Client: A phenylalanine in one of its loops stands out in the site on my target, a bacterial ScyD/ScyE family protein.

The target sequence is MTGPNPIRKRQEFDNGLYVLESMTAPGFPGPEQFGTGRIVRIEHSGAQRTIASGLTFPTAMTFGPDGALYVSNIGFGVPIPGAGQIVRVEVTD

My starting antibody Fv is VH: QVQLVQSGAEVKKPGSSVKVSCKASGYTFSNAIINWVRQAPGQGLEWMGRVILIYDTTDYAEKFKKRVTITADKSTSTAYMELSSLRSEDTAVYYCARGELVRDLWVYWGQGTLVTVSS VL: EIVLTQSPDFQSVTPKEKVTITCSANSAVNFVYWYQQKPDQSPKLWVHGTDLLASGVPSRFSGSGSGTDFTLTINSLEAEDAATYYCHHFYASSSTFGGGTKVEIK

The predicted pose of the binder on its target:
Amino acid sequence: MTGPNPIRKRQEFDNGLYVLESMTAPGFPGPEQFGTGRIVRIEHSGAQRTIASGLTFPTAMTFGPDGALYVSNIGFGVPIPGAGQIVRVEVTD
Amino acid sequence: QVQLVQSGAEVKKPGSSVKVSCKASGYTFSNAIINWVRQAPGQGLEWMGRVILIYDTTDYAEKFKKRVTITADKSTSTAYMELSSLRSEDTAVYYCARGELVRDLWVYWGQGTLVTVSS
Amino acid sequence: EIVLTQSPDFQSVTPKEKVTITCSANSAVNFVYWYQQKPDQSPKLWVHGTDLLASGVPSRFSGSGSGTDFTLTINSLEAEDAATYYCHHFYASSSTFGGGTKVEIK
Repeated sequence: MTGPNPIRKRQEFDNGLYVLESMTAPGFPGPEQFGTGRIVRIEHSGAQRTIASGLTFPTAMTFGPDGALYVSNIGFGVPIPGAGQIVRVEVTD
Repeated sequence: QVQLVQSGAEVKKPGSSVKVSCKASGYTFSNAIINWVRQAPGQGLEWMGRVILIYDTTDYAEKFKKRVTITADKSTSTAYMELSSLRSEDTAVYYCARGELVRDLWVYWGQGTLVTVSS
Repeated sequence: EIVLTQSPDFQSVTPKEKVTITCSANSAVNFVYWYQQKPDQSPKLWVHGTDLLASGVPSRFSGSGSGTDFTLTINSLEAEDAATYYCHHFYASSSTFGGGTKVEIK
């Protein structure tokens, strides 16, 4: 089975590295990979802390002026035009 | 405000079928992923299957695949789970639980439907 | 096929003491969920992504783990925490719950 590679994006914010993973289950993007996308923060120690989970095929993230994380979700893998959405994620310590 | 309301308790004889409904309110139903989970008395949780509304597709647990049918009616915002060829070990509380395509976290659960199968 | 084994099946714990619940998978998984269920109530999503508390969950709860071994911890048990806790994993149309851990106040 052939499919696109999982997308991983990195962004530094407030002394932390944020990593977006478009899916964490193997296989071709489809219903079986729904909800496996996530965003984790890597601490300076190397420890991981989950920031968002349950996401479906997120492809990009950015921090807004309000300090929240805005995630472009359903960026691929769903063959319905207009399915993509921006998800706002509150980030707390 | 999101609510999932299930049909009332049922008493069934072995060999019959039961159809449990799960009516959603307070949000767009077409983006839902509705899961069905049962719990026998004093036992743990057991996933039965799901319906993914935007694809109009279903997934079933292997244990139930030959006896369960999960459907949905978008016009009434209602999902259904039908279990056939009932046995006494099918006595359980049946729950519906909802995630969404954008974020598949089961935040919303129905109140549960007790199905009792007795001779 | 993923099998989740919870331990212990049951704990009776003095208020303010620490509770530790474990969930072991028979092969590596990406993350787990935890649900809290009180008698005669539906389960409630409690932790997702292994360590992310659901909305409204008190900070005395924490989740941790990776690979095959996961833990739910209550740092200082409160009376309202008496419940049964289930770990859960969902992947490739295969959903698996642990057998549950009942926590009671001593």

Consultant: The structures and outcomes here come from a structural model, so they are plausible but unverified. HC and LC mark the binder's heavy and light chains, each numbered sequentially. Residues without either label are the target's. Each round is compared with the template, the best design so far.

Client: In CDR-H3, HC L101 touches F34 and I74, HC V102 touches N73 and Q85, and both backbones hydrogen-bond to T56. What is the impact of HC L101->V/V102->H?

Consultant: Predicted binding strengthens, making this the template. The backbone bonds persist, the valine keeps F34, and the histidine takes over I74. Neither swap can be credited alone.

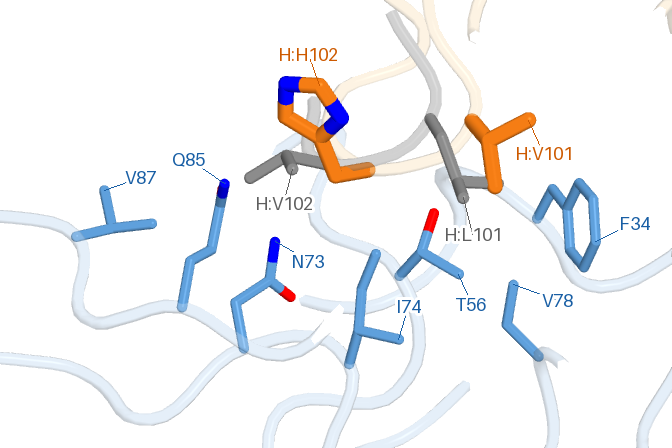
HC L101->V/V102->H near F34, T56, I74 and Q85, with old side chains gray, new ones orange and target residues blue. In every panel, a dashed line is a polar contact in that particular model; only those that persist from model to model count as bonds in the text.

Client: In CDR-L2, the LC G49 backbone bonds to T50 and S53, and LC D51 also bonds to T50. Does LC G49->L/D51->A raise binding?

Consultant: It doesn't; predicted binding falls sharply, and the model cannot place the binder reliably. Leucine may crowd the strand, while alanine lacks aspartate's hydrogen-bonding group.

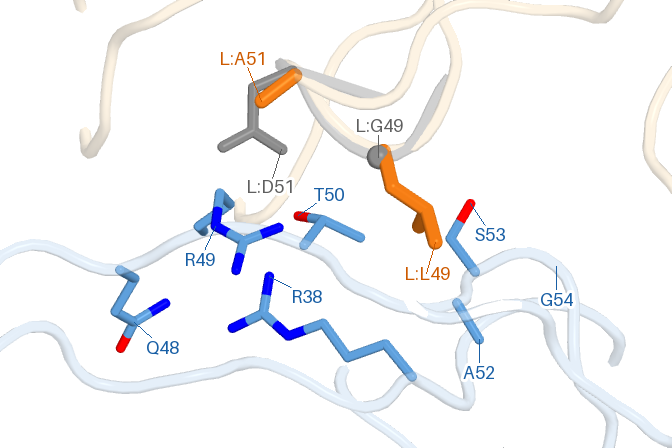
LC G49->L/D51->A laid onto the template's pose, near T50 and S53.

Client: LC A92 and LC S93, in CDR-L3, only graze E32. Does LC A92->S/S93->M improve binding?

Consultant: No, it's predicted to be roughly neutral, so the template stays. Methionine rests against E32, but a greasy contact probably gains little from a charged residue.

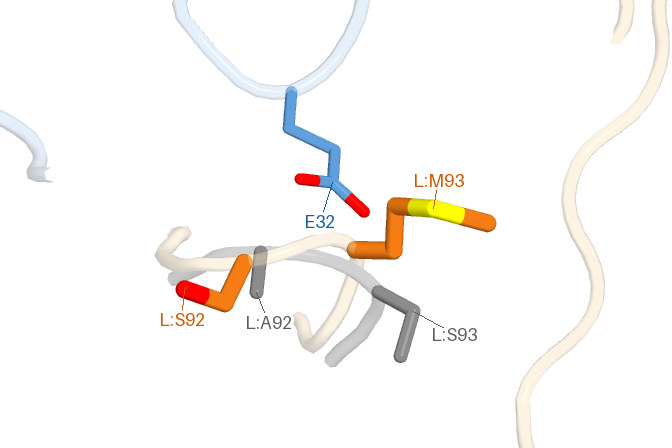
LC A92->S/S93->M beside E32.

Client: HC L105 lies against G54, and LC F31 against T36. Is HC L105->F/LC F31->L likely to make the binder stickier?

Consultant: No, likely much less sticky, with no dependable pose. A ring may fit poorly against G54, though either swap could be responsible.

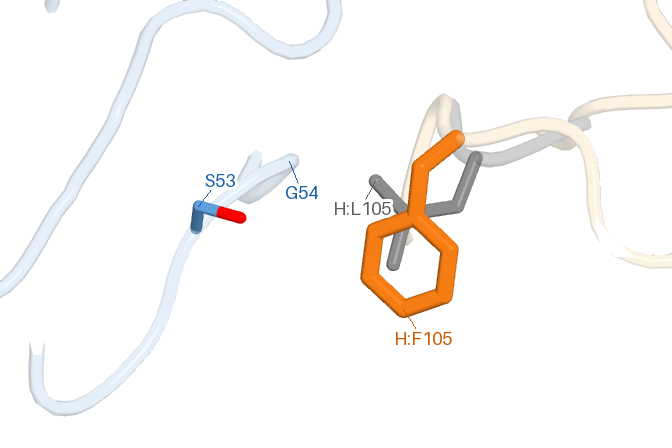
HC L105->F near S53 and G54.

Client: LC Y91 touches P26, and LC S93 skims E32. How does LC Y91->W/S93->T affect binding?

Consultant: Predicted strength is essentially unaffected. Tryptophan covers A25 and P26, suggesting either ring suits that patch. Threonine makes no lasting contact, and HC Y55 loses a bond to G77.

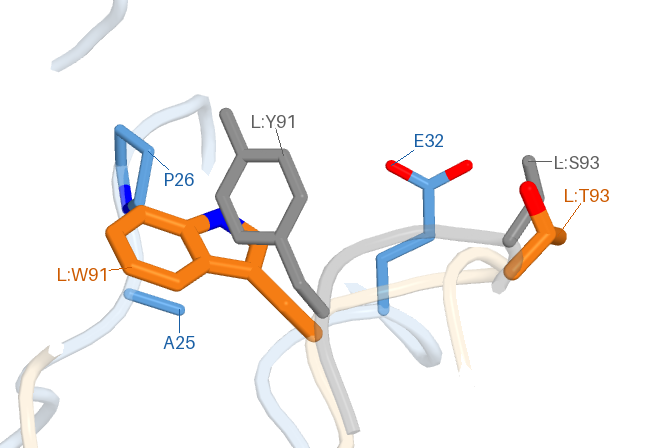
LC Y91->W/S93->T near A25, P26 and E32.

Client: HC R103 bonds to the S53 backbone and touches target L55, while HC L105 meets G54. Say whether HC R103->F/L105->Y raises binding.

Consultant: It doesn't; the prediction drops steeply, leaving the pose uncertain. Phenylalanine cannot supply arginine's hydrogen bond, and a ring at HC 105 is again a suspect.

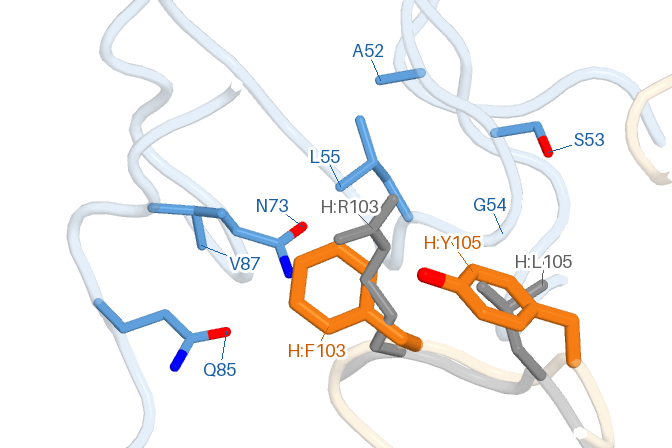
HC R103->F/L105->Y near S53, G54 and target L55.

Client: LC N30, in CDR-L1, bonds to T24 and, through its backbone, to R38. Does LC N30->Y improve binding?

Consultant: No, predicted binding is far worse, and no reliable pose emerges. The small amide probably fits T24 in a way a bulky ring cannot.

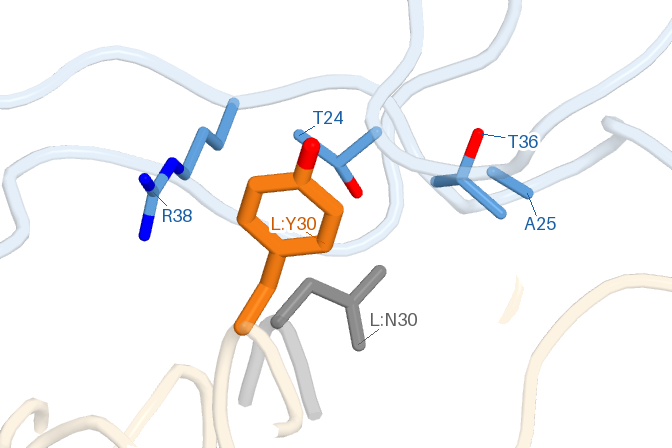
LC N30->Y near T24 and R38.

Client: LC F31 sits on T36, and LC Y91 on P26. Should LC F31->N/Y91->L be stickier?

Consultant: No, likely less sticky. Asparagine holds no steady contact, and leucine meets A25 instead of P26. Losing either nonpolar contact could explain it.

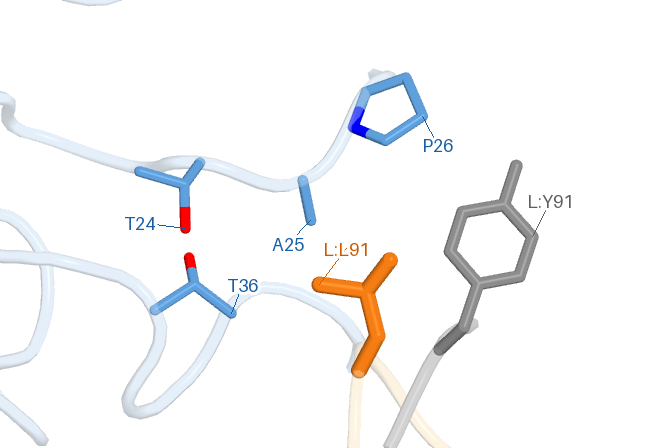
LC Y91->L near A25 and P26.

Client: With LC N30 bonded to T24 and LC S93 grazing E32, what does LC N30->Q/S93->H do?

Consultant: Computed binding strength decreases. Glutamine adds a bond to R38 and histidine one to E32, but the T24 bonds and the LC F31 contact with T36 disappear. The longer amide may overshoot T24.

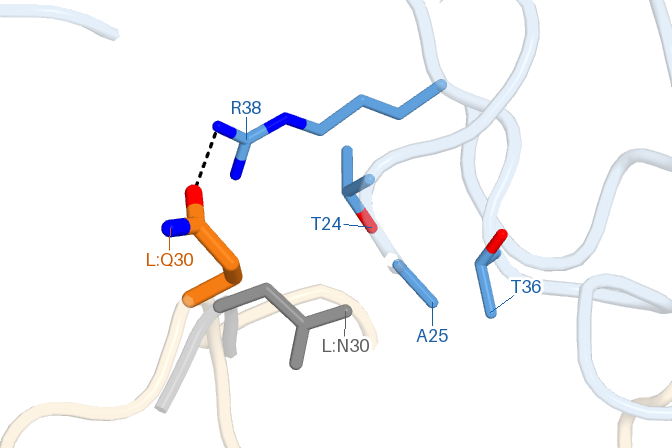
LC N30->Q near T24 and R38.

Client: HC H102 touches I74 and Q85, and LC F31 touches T36. Does HC H102->A/LC F31->M raise binding?

Consultant: It does in the model, and becomes the template. Alanine keeps the backbone bonds to T56 and N73, so a large side chain seems unnecessary. Methionine brushes T24, T36 and R38, and LC A92 gains a backbone bond with E32. Which swap helps is unresolved.

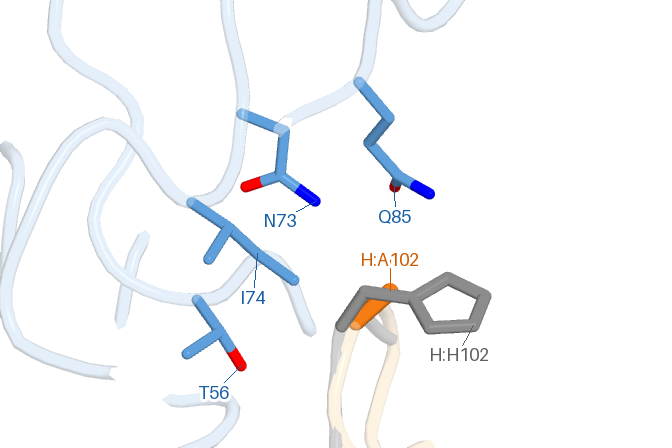
HC H102->A near T56, N73, I74 and Q85.

Client: HC I54, in CDR-H2, rests on I80. Does HC I54->W improve binding?

Consultant: No, the prediction is about level, so isoleucine stays. The larger ring still reaches only I80.

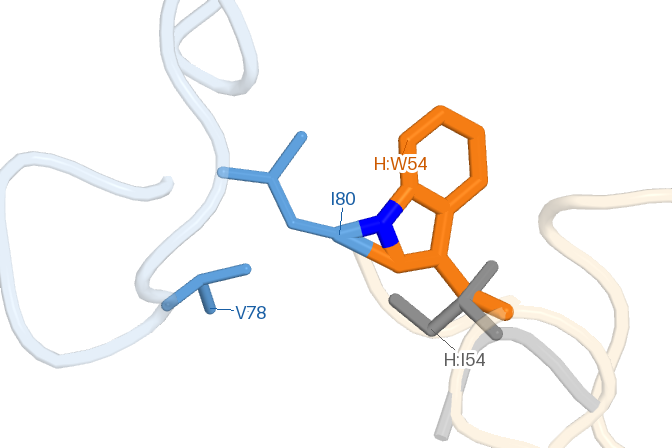
HC I54->W near V78 and I80.

Client: Next to that I80 contact, HC Y55 touches P31, F34 and P79. Is HC I54->W/Y55->L likely to be stickier?

Consultant: Yes, likely stickier, and this is the new template. Tryptophan now spans V78, I80 and A83, while leucine meets F34, P79 and I80. Since tryptophan alone is neutral, the gain needs the leucine, which perhaps lets the ring settle onto this hydrophobic loop.

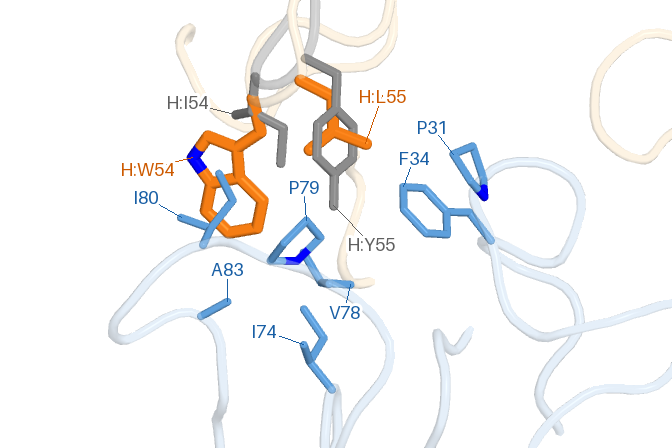
HC I54->W/Y55->L near F34, V78, P79, I80 and A83.

Client: The HC A102 backbone bonds to T56 and N73. What is the impact of HC A102->L?

Consultant: Predicted strength decreases greatly. Leucine reaches G82, but the N73 bond goes and the CDR-H2 contacts rearrange. Valine and histidine both keep that bond, so leucine's shape may matter more than its size.

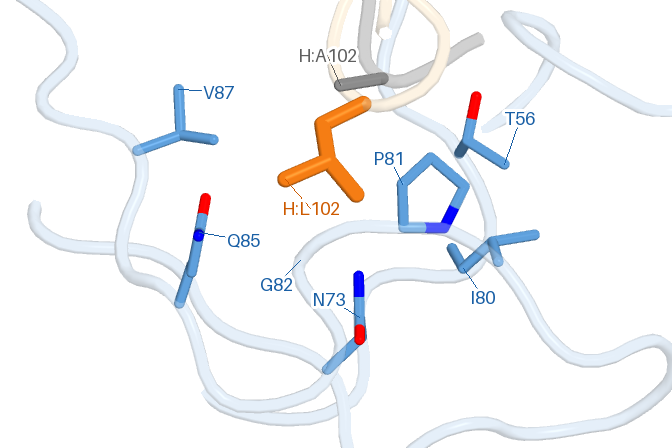
HC A102->L near T56, N73 and G82.

Client: HC L55 touches F34, P79 and I80, and HC V101 touches F34 and V78. Say whether HC L55->V/V101->Y raises binding.

Consultant: It doesn't; it lowers predicted binding. Both new residues make only glancing contacts, and the backbone bond from HC A102 to T56 is lost. Valine may be too short and tyrosine too bulky.

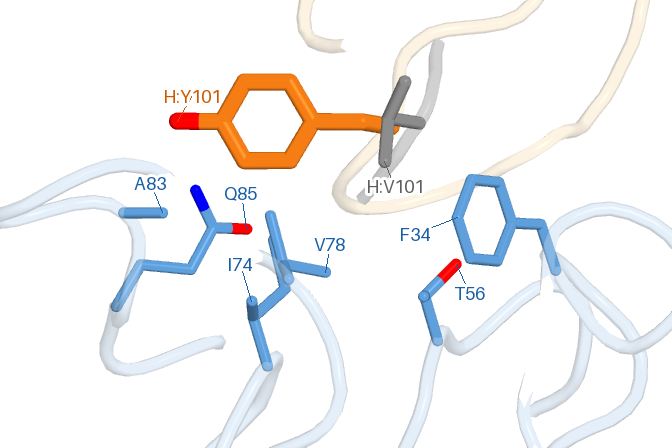
HC V101->Y near F34, T56, I74, A83 and Q85.

Client: HC V101 also bonds to T56 through its backbone, and HC L105 covers G54. Does HC V101->A/L105->G improve binding?

Consultant: No, it makes modelled binding far worse. Alanine just brushes Q85, glycine has no lasting contact, and the T56 bonds vanish, though LC Y33 gains bonds to S53 and G54. The lost side chains probably help seat CDR-H3.

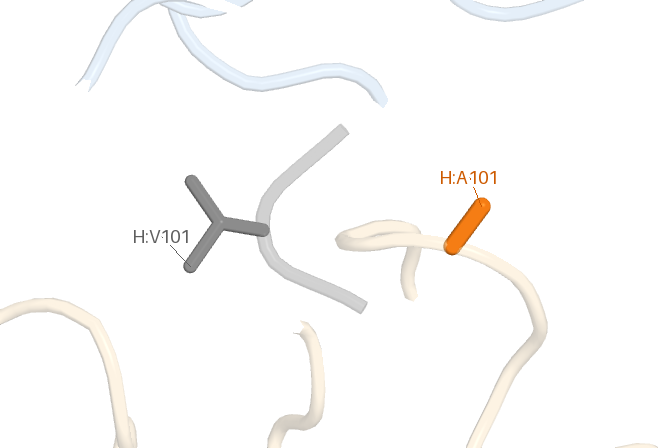
HC V101->A with the old binder laid onto the new pose, and no target residue close enough to draw.

Client: LC N30 bonds to T24, and LC D51 to T50. Would LC N30->F/D51->E be stickier?

Consultant: No, likely much less sticky. Glutamate keeps the T50 bonds, while phenylalanine lies against T24 and R38 without bonding to T24. That points toward the phenylalanine, though the pair isn't separated.

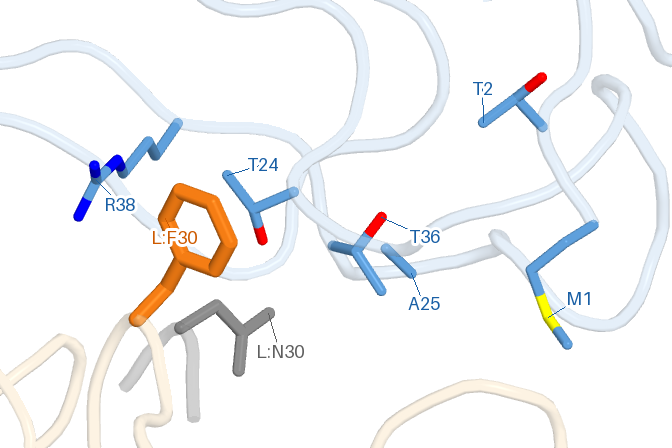
LC N30->F near T24 and R38.

Client: LC G49 meets T50 and S53 through its backbone. How does LC G49->D affect binding?

Consultant: Predicted strength falls heavily, despite a new salt bridge to R38. The S53 bond goes, as does the LC L52 contact with A52. As with leucine here, a side chain probably obstructs a close approach.

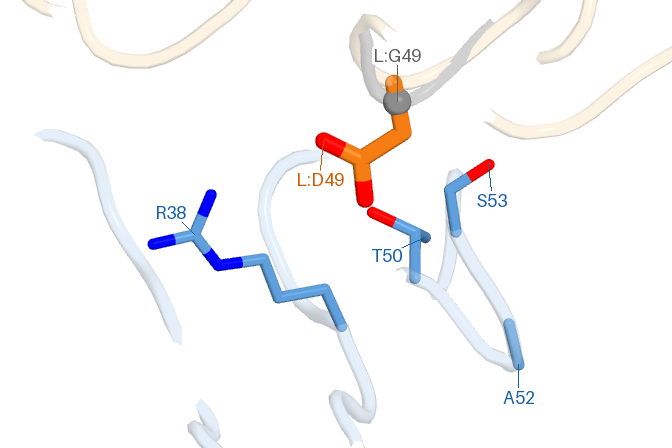
LC G49->D near R38, T50, A52 and S53.

Client: LC F90, in CDR-L3, has no steady target contact. Does LC F90->R raise binding?

Consultant: It does, by prediction, and becomes the template. Arginine only skims F34, but LC S93 gains a hydrogen bond to E32. The benefit may be indirect, and the contacts don't fully explain it.

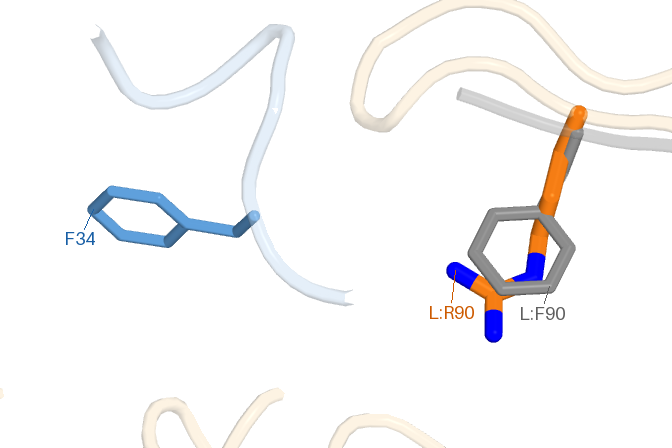
LC F90->R near F34.

Client: Which design is best overall?

Consultant: That one, carrying HC I54->W/Y55->L/L101->V/V102->A and LC F31->M/F90->R. It is predicted to bind far better than the start, with a confidently modelled interface.

Its sequence is VH: QVQLVQSGAEVKKPGSSVKVSCKASGYTFSNAIINWVRQAPGQGLEWMGRVILWLDTTDYAEKFKKRVTITADKSTSTAYMELSSLRSEDTAVYYCARGEVARDLWVYWGQGTLVTVSS VL: EIVLTQSPDFQSVTPKEKVTITCSANSAVNMVYWYQQKPDQSPKLWVHGTDLLASGVPSRFSGSGSGTDFTLTINSLEAEDAATYYCHHRYASSSTFGGGTKVEIK

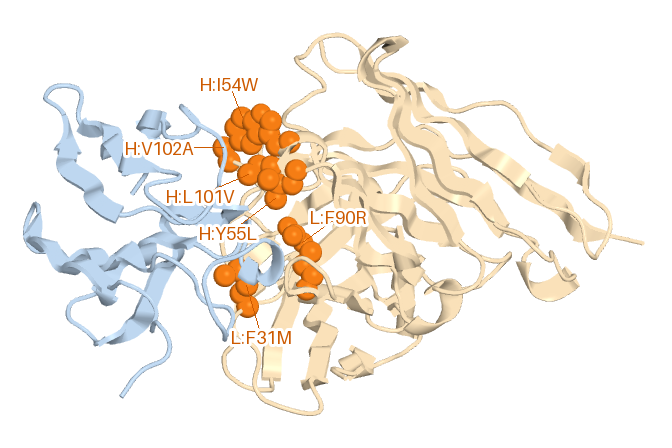
The final complex, with the target pale blue, the binder pale orange and side chains that differ from the start as orange spheres.

Client: What does this target want from a binder?

Consultant: The predictions favor hydrophobic cover for F34 and the V78 to A83 loop, from HC W54 paired with HC L55, plus HC V101. They favor CDR-H3 backbone bonds to G54, T56 and N73, with a small residue at HC 102, and retaining HC R103 and HC L105 along S53 to target L55.

On the light chain, they favor LC N30 for T24, LC G49 and LC D51 for T50 and S53, a ring at LC 91 for A25 and P26, and arginine at LC 90. LC 92 and LC 93 appear more tolerant.

They disfavor a side chain at LC 49, larger residues at LC 30 and leucine at HC 102. Rings at HC 105, and tyrosine or alanine at HC 101, also look risky, though those appear only in paired swaps. New contacts are not predicted to repay the loss of the existing hydrogen bonds to T24, S53, T56 or N73.